Nanobody design against ribosomal silencing factor RsfS

The target was ribosomal silencing factor RsfS from a Verrucomicrobiales bacterium: MPNKTPETAPRQLAILCAELADKVKAEDVRVLDVRGVSGVTDYFVLATGNNEPHVRAIWNEIARRTKELHLTTTRNPEGARSGKWVVLDFYDVVVHVLHRDQRTEYDLDALWNDAPTVPLPFIEKATA

The starting nanobody, numbered sequentially along its chain rather than by an antibody scheme, was: EVQLVESGGGLVQAGGSLRLSCVASGISIRFHFMAWYRQPPGNERDWVATIIFGKTKYADSVKGRFTVSRDNAKNTLYLQMNSLEPEDTATYYCWDAPSNIWGQGTLVTVSS

Folding the sequences together gives this model.
Amino acid sequence: MPNKTPETAPRQLAILCAELADKVKAEDVRVLDVRGVSGVTDYFVLATGNNEPHVRAIWNEIARRTKELHLTTTRNPEGARSGKWVVLDFYDVVVHVLHRDQRTEYDLDALWNDAPTVPLPFIEKATA
Amino acid sequence: EVQLVESGGGLVQAGGSLRLSCVASGISIRFHFMAWYRQPPGNERDWVATIIFGKTKYADSVKGRFTVSRDNAKNTLYLQMNSLEPEDTATYYCWDAPSNIWGQGTLVTVSS
């Protein structure tokens, strides 16, 4: 598995999705490079909302802005009605927006501890 | 309309095997957090196994005997159950986390 890969359009889209989530104050934003562990997609974006309206604000911002910028055609988001776990499938980039309770209960970060993370410098300063 | 439909349950002798299917419609499950649960007669629903994308976790009581998998082309979640014991007797349900939808269940009876 290569540890370093060139910039690609899917990587740029994943980083944009993370940036959009951060702008609406999503928690625990991560981008995972899953090309070495997947076979069906290139990047996962994880973002966490504090409550159901916050989850909605996060995925709405991502879907509207990526479509407005002509970067992707959004399929129907899955899980939006419940507001607890929303999946945006952009083919080479998959975004999971979770309510805080689901992120914690299922320990999702440990499930993919074998996938490299993409650096997100616009976020990591705030947590120091 | 989102639906999950389980099948494959039935009567099997202890030590035997069964494969359960959960066919999804109205959603694409390939990247979803999904799980199998079971409800033994007269008991609460218990977690059995979880899959999200390609990562799996299992309850200790089924580890090494049960395998969860997914066929994205058929939009179907599977539970392969081997070395079945009478304690595995239950109604088995699949669950999709994003939609929060449960199937109707399929009954597995393991006789001694």

All structures and changes in binding described here were predicted by computation, not observed in experiments.

Trial 1 made the edit F31G in the binder's CDR1, and predicted binding was greatly improved. The phenylalanine had rested against target V40, T41, D89 and V94. Glycine gave up those contacts and formed a backbone hydrogen bond to target H96. Elsewhere, binder R30 reached target Y91, binder I52 met target F44, and binder F53 met target V94, while the hydrogen bonds from binder H32 and P98 to target E78 and S82, respectively, disappeared. Removing the ring may have let the neighboring side chains settle into the hydrophobic surface. This variant became the working design.

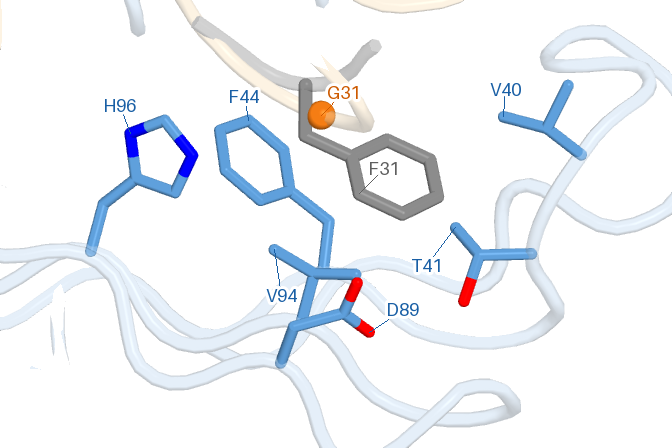
F31G, with the old side chain in gray, the new residue in orange, and target V40, T41, F44, D89, V94 and H96 in blue. The close-ups each come from a single predicted structure, whose polar contacts are dashed; the discussion ignores those that don't recur across predictions.

In trial 2, S28W in CDR1 ranked better than the working design. Like the serine, the tryptophan lay against target R75 and hydrogen-bonded through its backbone to target E78. An indole can stack favorably with an arginine, but the contact partners were the same and do not explain the gain. The edit was carried forward, making the working design S28W+F31G.

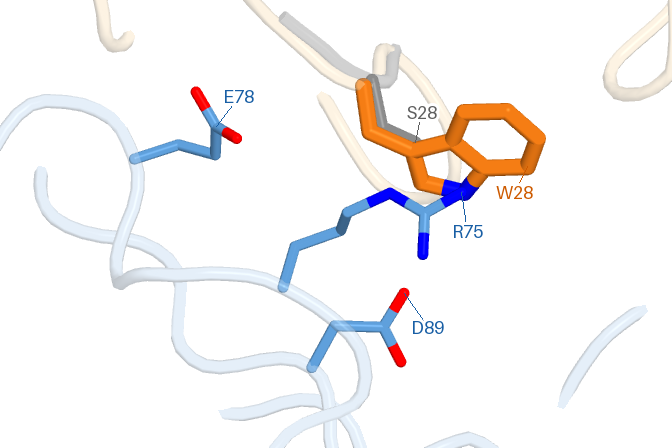
S28W beside target R75, E78 and D89.

Trial 3 introduced F53W in CDR2, with a strongly negative predicted effect. The phenylalanine had occupied a largely hydrophobic site formed by target S38, V40, T41, F44, V94 and W112. Of these, tryptophan kept only F44 and W112, although it added a hydrogen bond to target H96. Binder I52 also lost its hold on target F44 and W112, and the backbone hydrogen bond between binder G54 and target S38 broke. The larger ring probably could not sit in the same place and disturbed the loop. The edit was dropped.

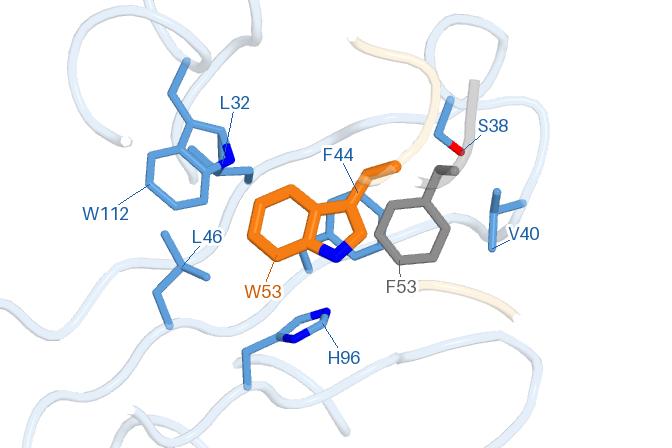
F53W among target S38, V40, F44, H96 and W112.

The CDR2 edit I52A, in trial 4, was computed to be highly unfavorable. Isoleucine had pressed against target F44 and W112, whereas alanine only grazed target L111 and W112. Next to it, binder F53 exchanged target T41 and V94 for H96, and binder G54 lost its bond to target S38. This suggests that the isoleucine both covered aromatic surface and helped position its neighbors, so that a methyl group was too little. The working design kept I52.

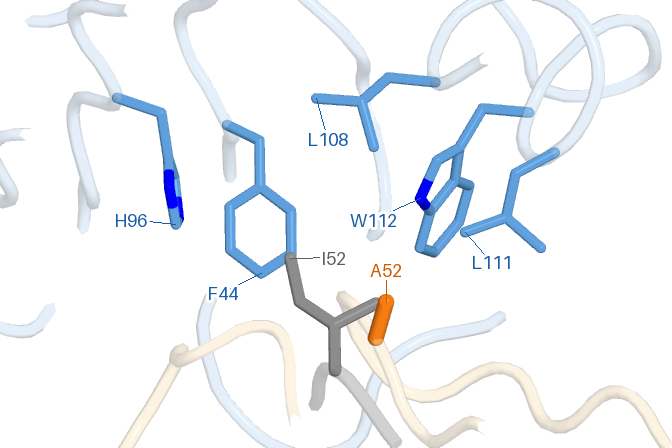
I52A with target F44, H96, L108, L111 and W112.

Trial 5 tested I52Y, which ranked far worse than the working design. Tyrosine retained target F44 and W112, extended to L108 and L111, and hydrogen-bonded to target H96. Binder K57 also gained contact with target L111. The richer set of contacts does not explain the result, though crowding or the cost of burying a hydroxyl may have outweighed it. The edit was not kept.

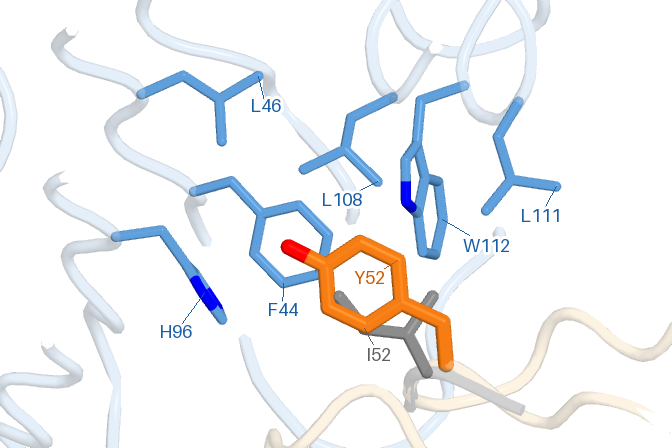
I52Y with target F44, L46, H96, L108, L111 and W112.

With K55A in CDR2, trial 6 sharply reduced predicted binding. The lysine had laid its hydrocarbon stem along target L111 and W112 while its charged tip formed a salt bridge with target D114. Alanine lost the salt bridge and scarcely reached the hydrophobic residues. The bond from binder G54 to target S38 went too, and a new contact between binder K57 and target L111 did not compensate. Both length and charge probably mattered here, and K55 stayed.

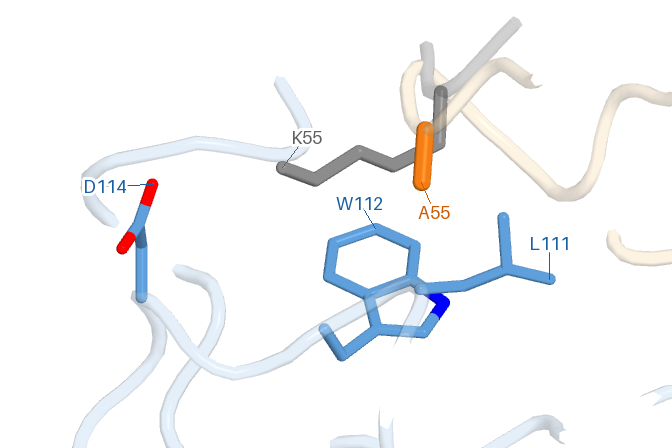
K55A near target L111, W112 and D114.

Trial 7 placed P98Y in CDR3, and the predicted effect was strongly negative. Proline had nestled against target W85 and V87. With tyrosine, the nanobody could not be placed reliably on the target, so there were no new contacts to interpret. Proline is compact and restricts the backbone, and a large aromatic replacement may have spoiled the local fit or the shape of the loop. The edit was discarded.

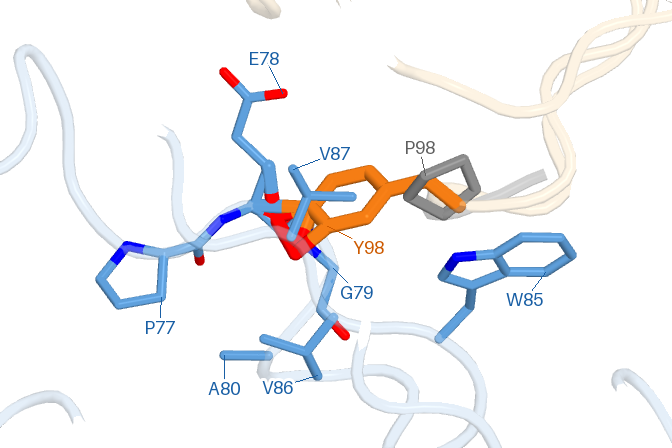
P98Y with target E78, G79, W85 and V87.

In trial 8, K55R was computed to be unfavorable. Arginine preserved the salt bridge to target D114 and the contact with W112, but it hydrogen-bonded to the backbone of target L111 where lysine had packed against that residue. Binder G54 again lost its bond to target S38. Keeping the charge may be why the penalty was smaller than for alanine, while the broad guanidinium group apparently fitted less well than the slender lysine. The working design was left as it was.

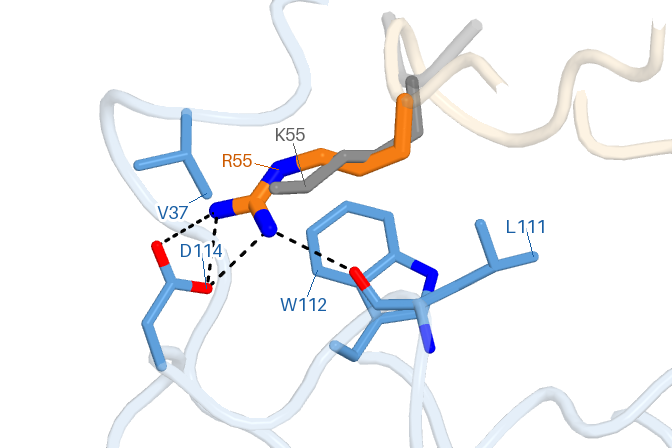
K55R beside target V37, L111, W112 and D114.

Trial 9 made the CDR1 edit R30L, and the variant ranked far worse. Arginine had formed a salt bridge with target D89, hydrogen-bonded to the backbone of target V40 and Y91, and leaned on Y91. Leucine offered only a nonpolar contact with target V40. Binder I52 picked up target L111, but the bond from binder G54 to target S38 was lost. Leaving a carboxylate and backbone groups without their polar partner was a likely cost, and R30 was retained.

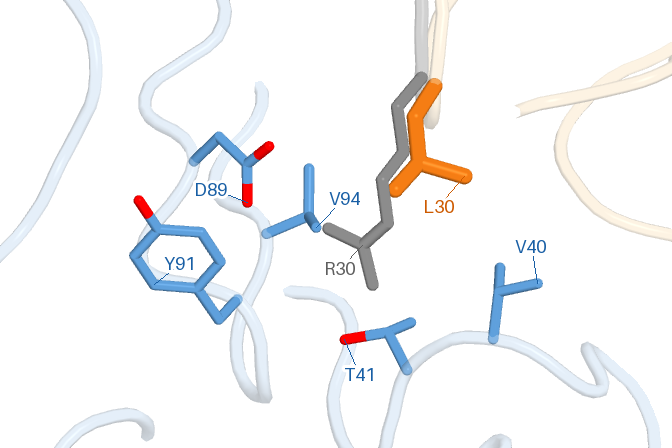
R30L with target V40, T41, D89, Y91 and V94.

For F53L, in trial 10, the predicted effect was positive. Leucine kept the ring's contacts with target V40, T41, F44, V94 and W112, and its backbone took over from binder G54 in hydrogen-bonding to target S38. Binder I52 now reached target H96 and L108, and binder K55 reached target V37. A somewhat smaller, more flexible hydrophobic side chain seems to have filled the site while letting CDR2 sit more snugly. The working design became S28W+F31G+F53L.

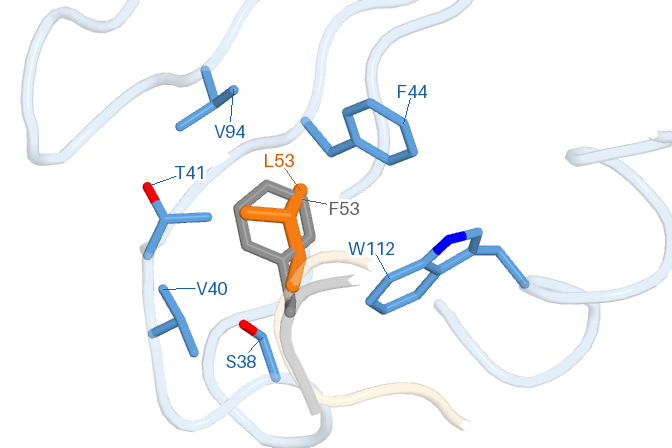
F53L among target S38, V40, T41, F44, V94 and W112.

Trial 11 tested L53G, and predicted binding was greatly reduced. Glycine made only glancing contact with target S38, V40, F44 and W112, and the backbone hydrogen bond to S38 was gone. Binder I52 also came away from target F44 and H96. Unlike binder position 31, this position appeared to need a side chain, presumably because the hydrophobic site was otherwise left empty. Leucine remained in the working design.

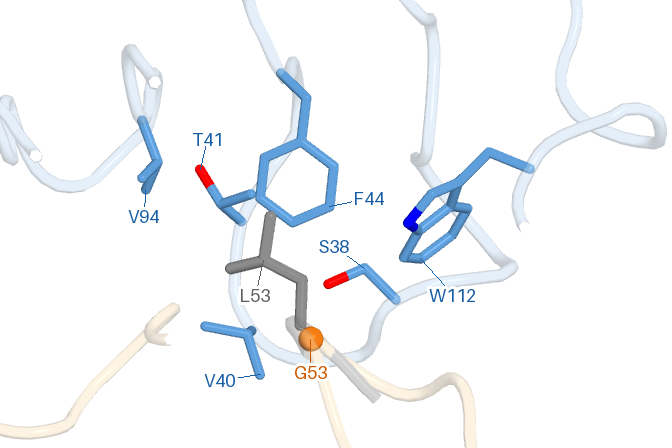
L53G with target S38, V40, T41, F44, V94 and W112.

R30Y, the edit in trial 12, ranked worse than the working design. Tyrosine maintained the hydrogen bonds to the backbone of target V40 and Y91 and still lay against V40. It touched target D89 without being able to form a salt bridge, and no longer leaned on Y91. Target E78 lost its hydrogen bond from binder W28 and gained contact with binder P98. Hydrogen bonding without the positive charge was apparently not enough to replace arginine, and the edit was set aside.

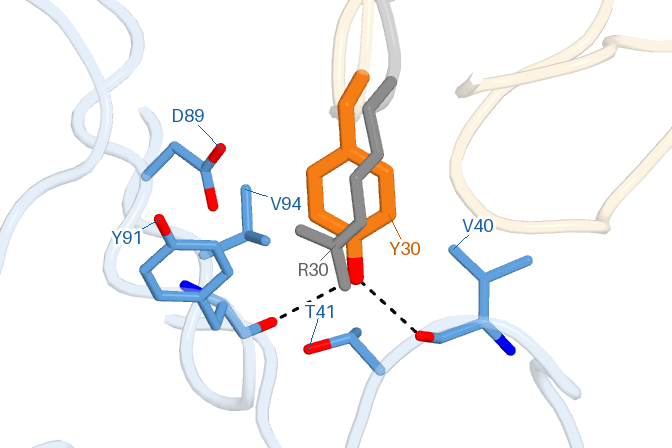
R30Y near target V40, T41, D89, Y91 and V94.

Trial 13 introduced I52W, which was computed to be strongly unfavorable. Isoleucine at this stage touched target F44, H96 and L108. Tryptophan kept these, spread to target L46, W85, L111 and W112, and hydrogen-bonded to H96, while binder L53 lost target T41. As with tyrosine, wider contact did not bring a better prediction, possibly because the ring was too bulky for the loop to seat well. The working design kept its isoleucine.

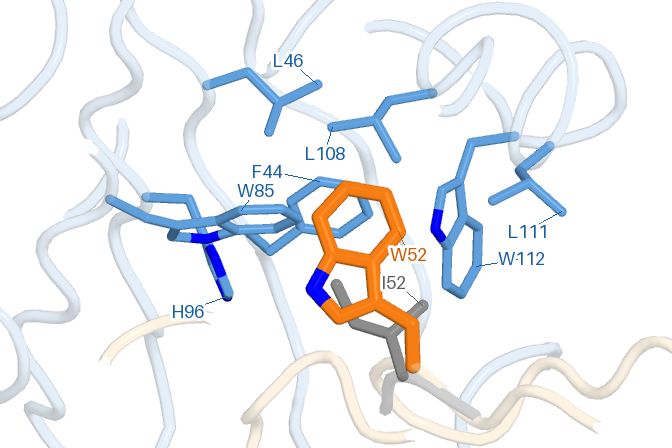
I52W among target F44, L46, W85, H96, L108, L111 and W112.

In trial 14, K57Q in CDR2 left predicted binding essentially unchanged. Lysine had only brushed target L111, and glutamine made fuller contact with it. That the charge could be removed with so little effect suggests a peripheral position, in contrast to binder K55. The edit was not carried forward.

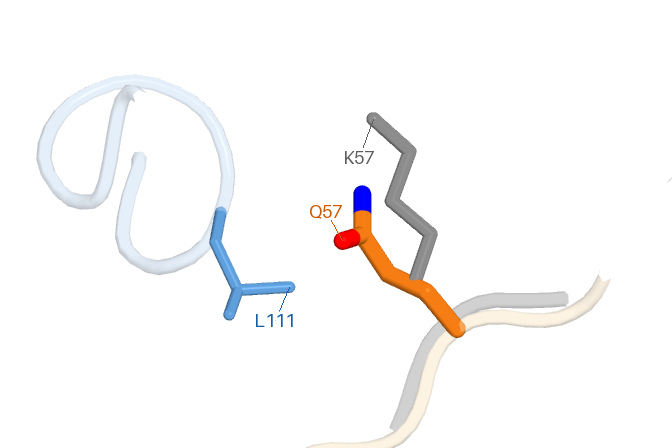
K57Q beside target L111.

Trial 15 made the CDR3 edit A97M, with a large negative predicted effect. Alanine had sat against target W85, and methionine reached target Y106 as well. Binder F33 lost Y106 and took up target F44 and H96, which binder I52 gave up while gaining target L111. The longer side chain seems to have displaced its neighbors in sequence, so that an added local contact rearranged the hydrophobic center of the interface. A97 was retained.

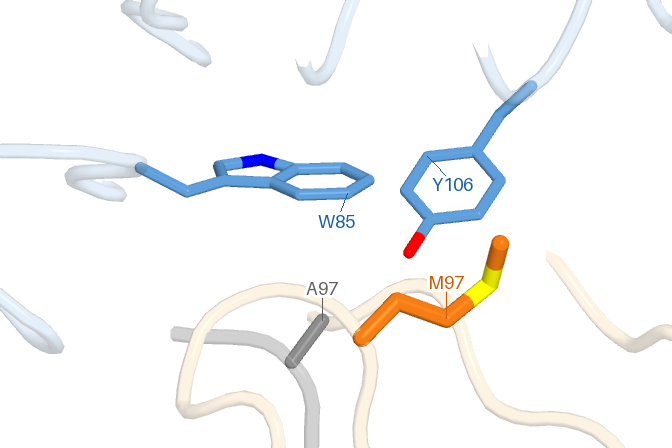
A97M with target W85 and Y106.

L53V, in trial 16, ranked far worse than the working design. Valine held the backbone hydrogen bond to target S38 and the contacts with V40, F44 and W112, but fell short of target T41 and V94. Binder P98 gained contact with target E78. Valine is shorter than leucine and branches closer to the backbone, so it probably left part of the site unfilled. Tryptophan and glycine had also missed target T41 and V94, which supports that reading. The edit was dropped.

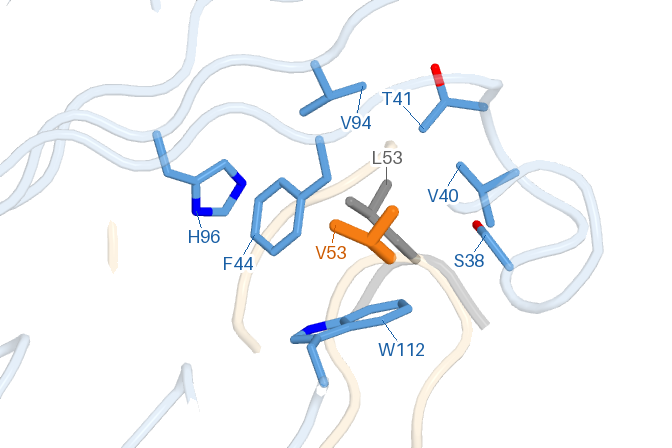
L53V among target S38, V40, T41, F44, V94 and W112.

Trial 17 tested R30V, and predicted binding was reduced. Valine lost the salt bridge to target D89 and the hydrogen bonds to the backbone of target V40 and Y91, keeping only a faint contact with V40. The missing salt bridge was common to every replacement of this arginine and probably contributed to each loss. The contacts at this position do not explain why valine cost less than leucine had. The working design kept R30.

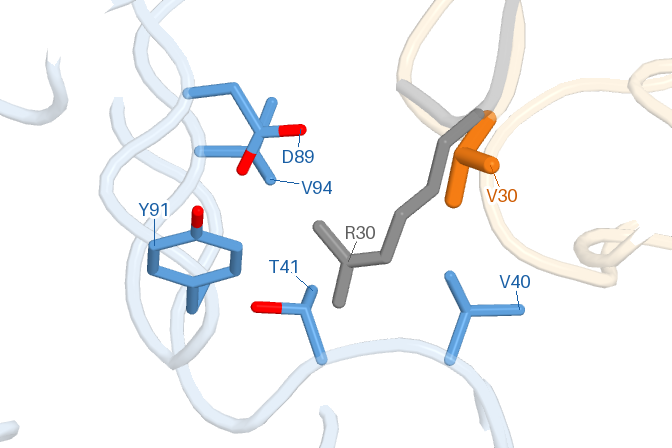
R30V with target V40, T41, D89, Y91 and V94.

In trial 18, the CDR1 edit F33I was computed to be highly unfavorable. Phenylalanine had lain among target W85, Y106 and L108, an aromatic and aliphatic patch well suited to a flat ring. The isoleucine variant gave no dependable model of the complex, so its contacts are unknown. A shorter, branched side chain may have been unable to span the patch. The edit was not kept.

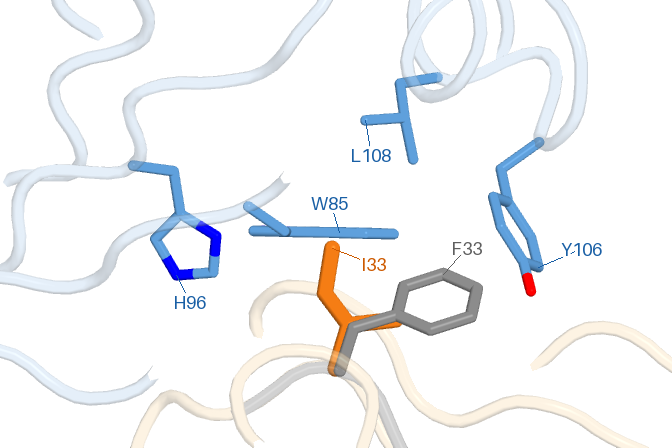
F33I with target W85, H96, Y106 and L108.

The best design overall was S28W+F31G+F53L, which ranked far better than the starting nanobody and had a confidently predicted interface. Its sequence was: EVQLVESGGGLVQAGGSLRLSCVASGIWIRGHFMAWYRQPPGNERDWVATIILGKTKYADSVKGRFTVSRDNAKNTLYLQMNSLEPEDTATYYCWDAPSNIWGQGTLVTVSS

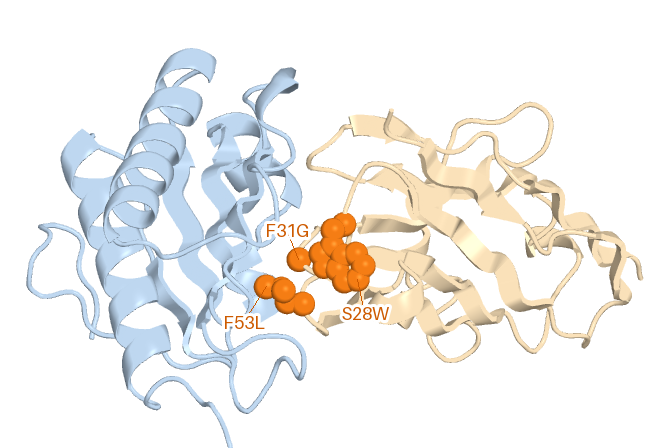
The whole final complex, with the target in pale blue, the binder in pale orange and the side chains changed by S28W+F31G+F53L as orange spheres.

Taken together, the predictions favored a binder that covered the target's hydrophobic surface with closely sized side chains. In CDR2, leucine was the best residue tried at position 53, reaching target V40, T41, F44, V94 and W112, and isoleucine was the best at position 52, against target F44, H96 and L108. Around target W85, V87 and Y106, they favored an aromatic ring at binder position 33, a small alanine at 97 and proline at 98, although each was compared with only a single alternative. Binder I27, H32 and W95 also lay in the interface but were never varied.

Alongside this hydrophobic center, the predictions favored positive charges facing the target's aspartates: binder R30 for target D89 and the nearby backbone, and binder K55 for target D114. They preferred glycine to phenylalanine at binder position 31, where the backbone hydrogen-bonded to target H96, and tryptophan to serine at binder position 28. Position 57 of the binder accepted lysine or glutamine about equally.

The binder changes that the predictions disfavored were aromatic rings or alanine at 52, tryptophan, valine or glycine at 53, added bulk at 97 or 98, loss of the ring at 33, loss of the charge at 30 or 55, and even arginine at 55. Extra contacts alone were a poor guide, since every large ring that gained a side-chain hydrogen bond to target H96 ranked far worse. The side chains that fared best appeared to fill their own site while leaving their neighbors room to fill theirs.